# A nanobody against a limonene-1,2-epoxide hydrolase domain protein

The target was a limonene-1,2-epoxide hydrolase domain-containing protein from an Actinomycetes bacterium.

Target sequence: MTTIMTPGQLVSDFISAFNNRDLDAALAMVDDECEYDNVPMGKVVGPEGMRASLAPFIGGCDQVEWLVSHQVESGSMHAGVVMNERVDRFHLGDHWLEIAVAGLFVIRNGRIVLWRDYFDKQTFLDQMSA

Starting nanobody, numbered sequentially along the chain: QVKLEESGGGLVQAGRSLRLSCAASEHIDSFYMMGWFRQAPGKERESVAVILVGRGATSYADSVKGRFTISRDNAKKTLYLQMNSLKPEDTAVYYCAAYSYPNPFYPSWGQGTQVTVSS

Every structure and every effect on binding described here was predicted computationally, and none was measured.

## CDR1, CDR2 and the target's C-terminal end

With Y32H/L52F/R55E/Y106Q in the sequence, predicted affinity was far lower than for the starting design, the first parent. In that parent, Y32 lay against target L125 and M128, L52 against target L92, R55 against target H95, and Y106 against target A52 and S53. The candidate could not be placed reliably, so the loss could not be traced to any one contact.

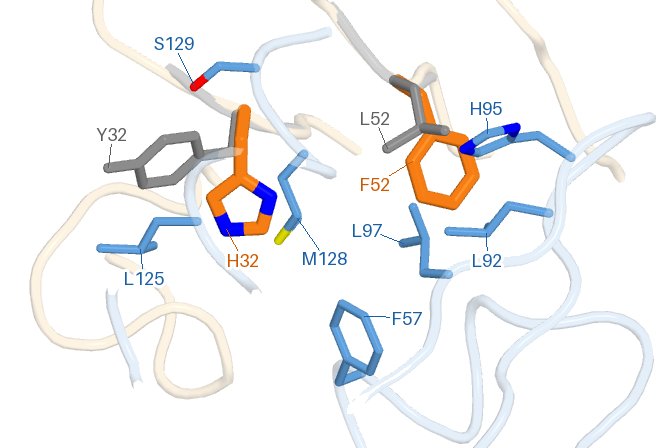
Y32H and L52F overlaid on the parent's pose near target L92, L125 and M128, with old side chains gray, new ones orange and target residues blue. In every panel, a dashed line is a polar contact in that particular model; the description keeps to bonds found in a majority of the models.

Introducing Y32F/R55K sharply lowered predicted binding. F32 kept target M128 but lost L125, while K55 still rested on target H95. Elsewhere, the binder's Y99 and N103 came away from target F57 and M41, respectively. Two conservative changes had apparently loosened the CDR3 side as well.

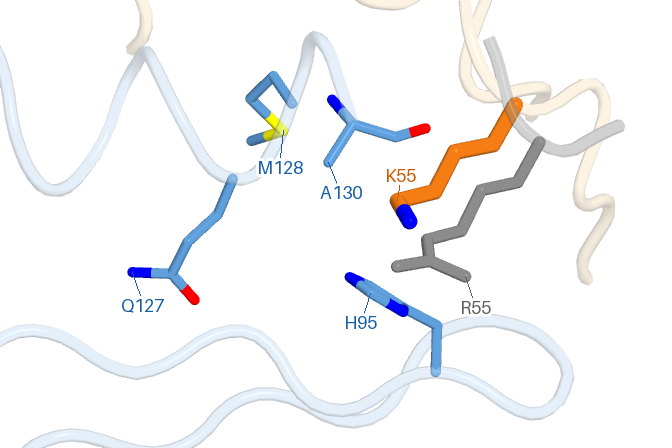
R55K beside target H95, Q127 and M128.

Following D29S/L52I/A57I/Y106I, the target was predicted to be bound better than by the parent. I52 left target L92 for L97 and M128, and I57 packed on target H95, where alanine had only grazed L92 and D94. The binder's R55 now reached target M128 and hydrogen-bonded to the Q127 backbone. I106 kept target S53, and position 29 made no lasting contact before or after. Branched hydrophobic side chains may have seated CDR2 more snugly, though no mutation was isolated. This candidate became the parent.

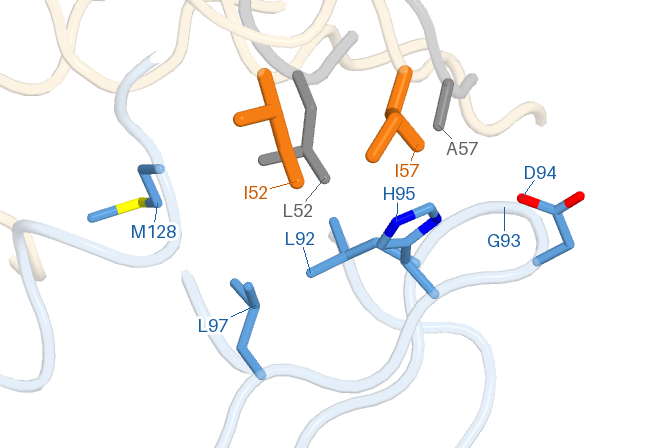
L52I and A57I among target L92, H95, L97 and M128.

## CDR3 and the hydrophobic patch around target F57

For modelled binding, Y99V/F105Y was strongly detrimental. Y99 had packed on target F57 and hydrogen-bonded to the P56 backbone, and the short valine did neither. F105 had sat among target M41, F57, I99 and F124. Y105 kept only M41 of these, adding target N38 and a backbone hydrogen bond to S53. Both the lost ring at 99 and a hydroxyl brought to a greasy site could have contributed.

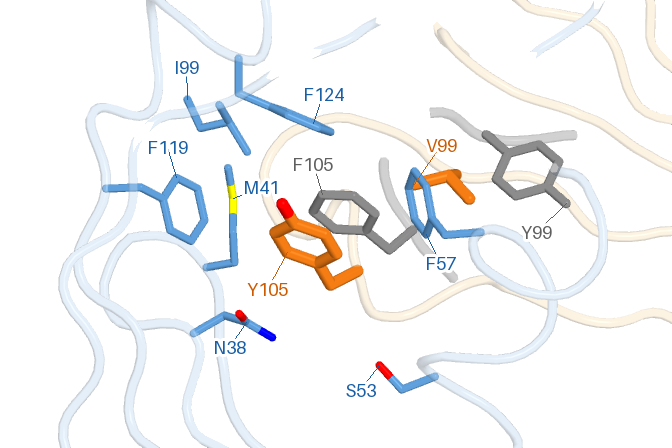
Y99V and F105Y near target M41, S53, F57 and F124.

Y101T, made alone, was predicted to compromise binding. Y101 had only brushed target K121 and L125, and threonine made no persistent contact. So small a change in contacts hardly explained the loss, but the tyrosine may have helped to shape the loop or cover the edge of the interface.

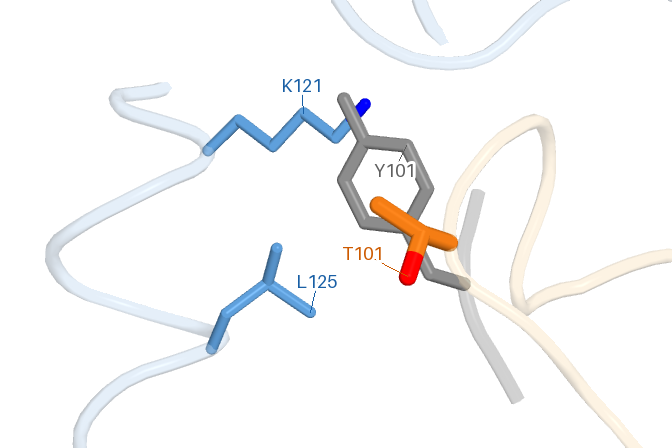
Y101T beside target K121 and L125.

## CDR2 and the neighboring CDR3 rim

Once I52V was in the sequence, predicted affinity was essentially unchanged. Valine, one carbon shorter, held target M128 but no longer reached L97, which suggested that the L97 contact was dispensable. The parent kept I52.

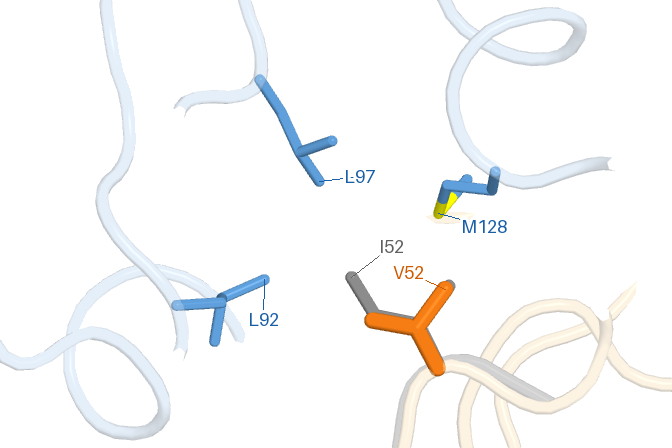
I52V near target L92, L97 and M128.

Introducing R55H/N103S greatly reduced computed binding. H55 retained the contacts with target Q127, M128 and S129 and added A130, but lost arginine's hydrogen bond to target H95. S103 scarcely reached target M41, on which asparagine had packed, and the binder's Y32, M33 and I52 each lost a hydrophobic contact. Extra contact with the target's tail evidently did not compensate.

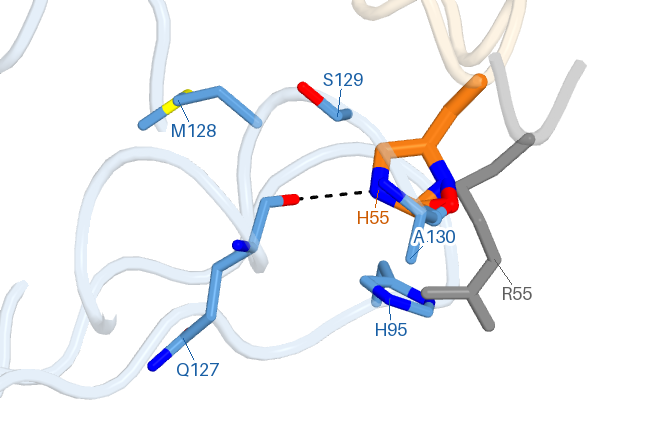
R55H near target H95 and residues Q127 to A130.

Following I57A/Y101F/F105P/I106R, the target was predicted to be bound far worse than by the parent. A57 still met target H95, R106 lay on target A52 and S53, and F101 spread over target M41, K121, F124 and L125. P105 left the hydrophobic patch for the target's G42–V44 strand, with a backbone hydrogen bond to S53. The binder's P102 lost its backbone hydrogen bond to target K121. Proline may have distorted CDR3, but the cause was not isolated.

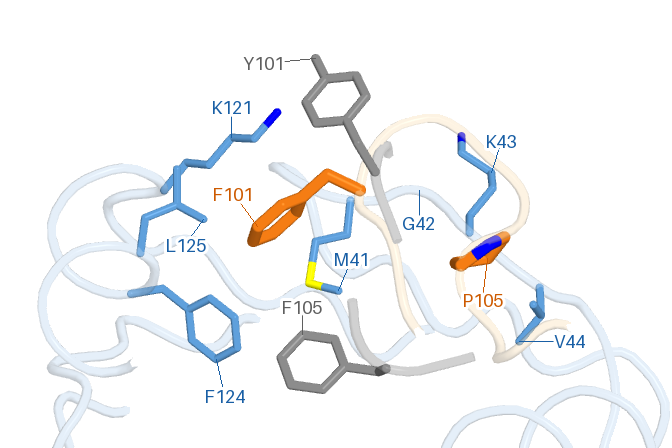
F105P and Y101F near target M41 to V44, K121 and F124, with the parent overlaid on the new pose.

For predicted binding, I52L/I57H/Y101D/N103H was heavily detrimental. New polar contacts appeared: a D101 salt bridge with target K121, and hydrogen bonds from H57 to target D94 and from H103 to the target's M41 backbone. But L52 traded target M128 for L92, R55 slipped off target M128 and S129, and Y99 left target F57. Polar pairs at an exposed rim compete with water, and probably could not repay the lost packing.

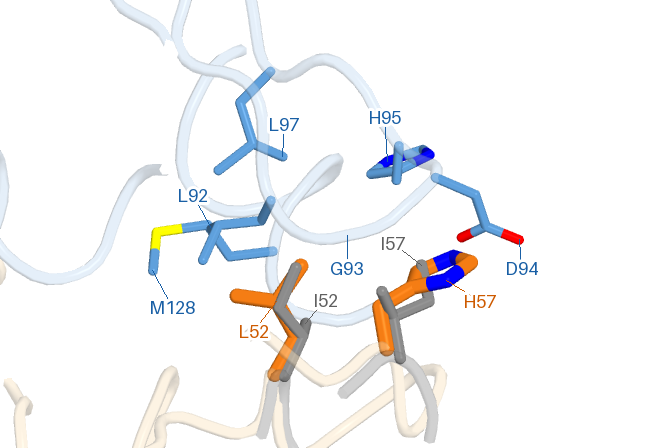
I52L and I57H near target L92, D94, H95 and M128.

## CDR3 between the target's helices and strands

I52V/T58I/Y101F/F105Y was predicted to compromise binding severely. V52 behaved as it had alone, I58 skimmed target G93 as threonine had, and F101 packed on target M41 and L125. Y105 again abandoned the hydrophobic patch for target N38 and S53, while Y99 and P102 lost their hydrogen bonds to the target. Since I52V alone had been neutral, suspicion fell mainly on the CDR3 changes.

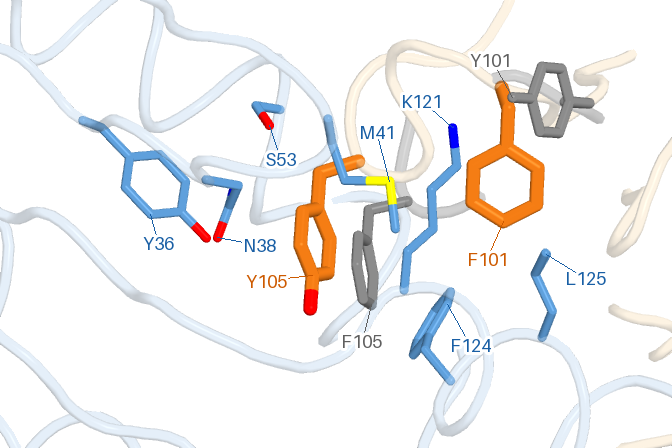
F105Y and Y101F near target N38, M41, S53 and L125.

With R55Y/Y99F/P102E/I106R in place, computed affinity was far lower. No trustworthy pose emerged. The mutations removed the arginine that had hydrogen-bonded to target H95 and Q127, and the hydroxyl of Y99, which had bonded to the target's P56 backbone. They also replaced P102 near target K121 and I106 on target S53, so blame could not be apportioned.

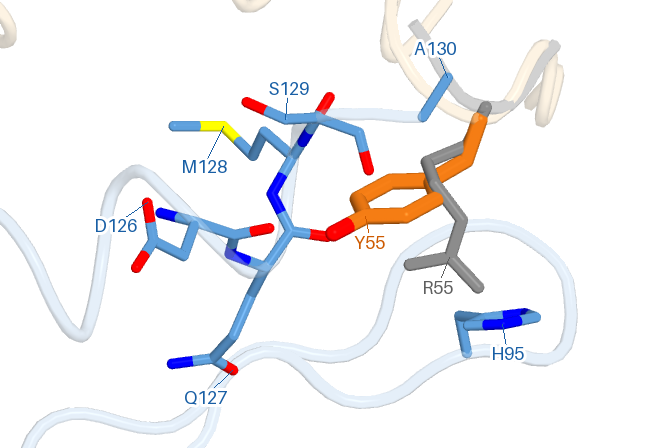
R55Y overlaid on the parent's pose near target H95, Q127 and M128.

Introducing I106T left predicted binding about intact. Threonine exchanged isoleucine's packing on target S53 for a hydrogen bond to that residue's backbone, apparently an even trade. The parent kept I106.

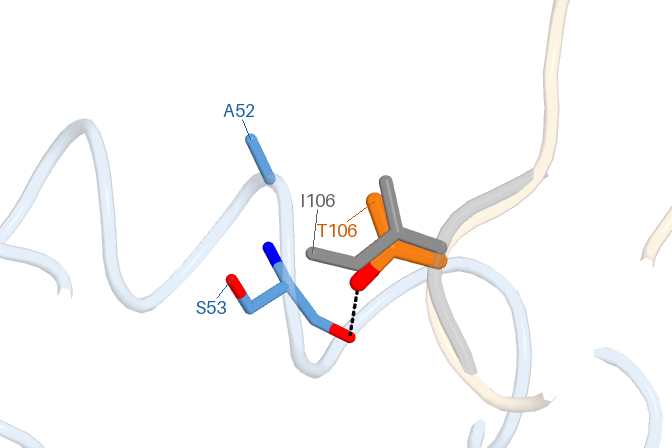
I106T beside target A52 and S53.

Following I52F/Y99D/N103K/F105Y, the target was predicted to be bound much less well than by the parent. The model found no dependable arrangement. In the parent, positions 99 and 103 faced target F57 and M41, nonpolar partners for the new charges, while I52 lay on target L97 and M128 and F105 in the hydrophobic patch. Mismatched charge and added bulk were both plausible causes.

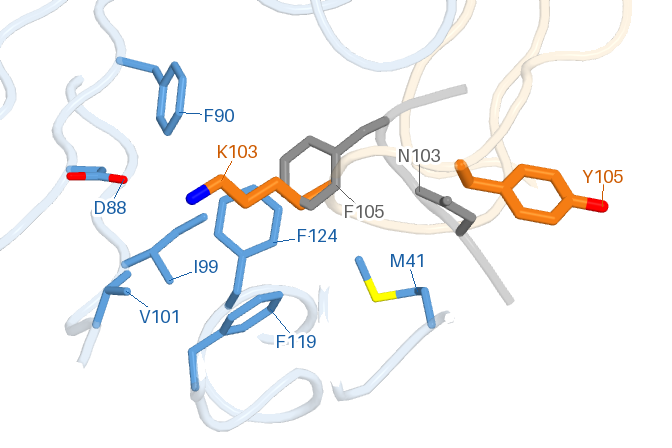
F105Y and N103K overlaid on the parent's pose near target M41, I99 and F124.

For modelled binding, M33F/F105L was beneficial. F33 kept methionine's contact with target F57 but not M128. L105 left target F57, I99 and F124 to lie along N38 and M41–V44, with a backbone hydrogen bond to S53. The binder's V50 and I57 gained target G60 and L92, respectively, although Y99 lost its hydrogen bond to target P56. P105 had reached the same strand in a much poorer candidate, so that move alone did not explain the gain. Perhaps the ring at 33 covered target F57 while leucine fitted the strand, but the two were never separated. This candidate became the parent.

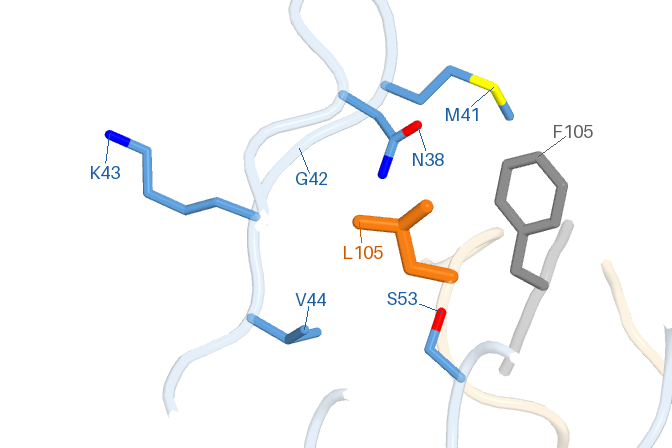
F105L along target N38, M41 to V44 and S53, with the parent overlaid on the new pose.

P102E, made alone, was predicted to improve binding. Neither proline in this parent nor glutamate held a steady contact with the target. Over in CDR2, G54 gained a backbone-to-backbone hydrogen bond with target M128, while S47 lost target G59. The effect was presumably indirect, perhaps through a less constrained CDR3. The mutation was kept, although it had earlier been part of a much poorer combination.

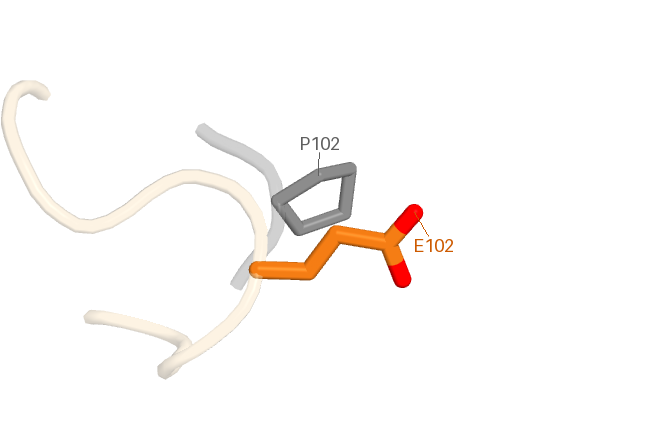
P102E, with no target residue close enough to be drawn.

## The whole interface

The best design carried D29S/M33F/L52I/A57I/P102E/F105L/Y106I. It was predicted to bind far better than the starting nanobody, with a confidently modelled interface.

Final sequence: QVKLEESGGGLVQAGRSLRLSCAASEHISSFYFMGWFRQAPGKERESVAVIIVGRGITSYADSVKGRFTISRDNAKKTLYLQMNSLKPEDTAVYYCAAYSYENPLIPSWGQGTQVTVSS

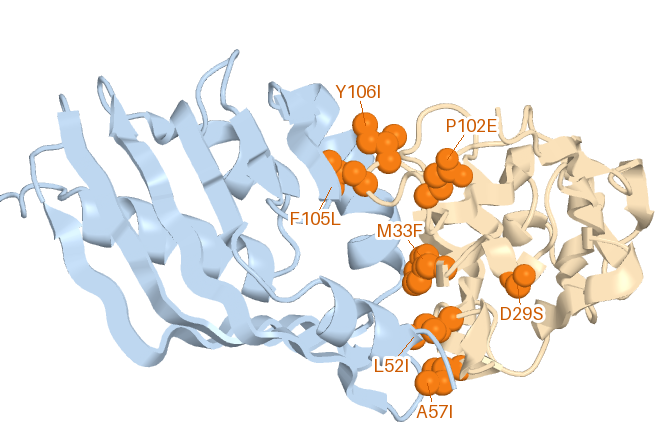
The final complex, with the target pale blue, the binder pale orange and side chains that differ from the start as orange spheres.

The predictions favored hydrophobic cover of the target's P56 and F57, supplied by binder F33, Y99 and P107 and framework F37 and W109. In the final model, Y99 also hydrogen-bonded to the backbone of target S53 and F57. Around target M128, they favored binder Y32, a branched aliphatic residue at 52, and arginine at 55 reaching the Q127 backbone, with I57 on target H95 nearby.

In CDR3, they favored tyrosine at 101 beside target L125, and leucine at 105 along the target's G42–V44 strand, tested only together with F33. Glutamate at 102 helped in that setting, and position 106 accepted isoleucine or threonine.

The clearest change to avoid was threonine at 101. Every candidate that replaced Y32, R55, Y99 or N103, or put tyrosine or proline at 105, was also predicted to bind far worse, though always with other mutations present. New polar contacts at the rim did not rescue candidates that had lost hydrophobic packing.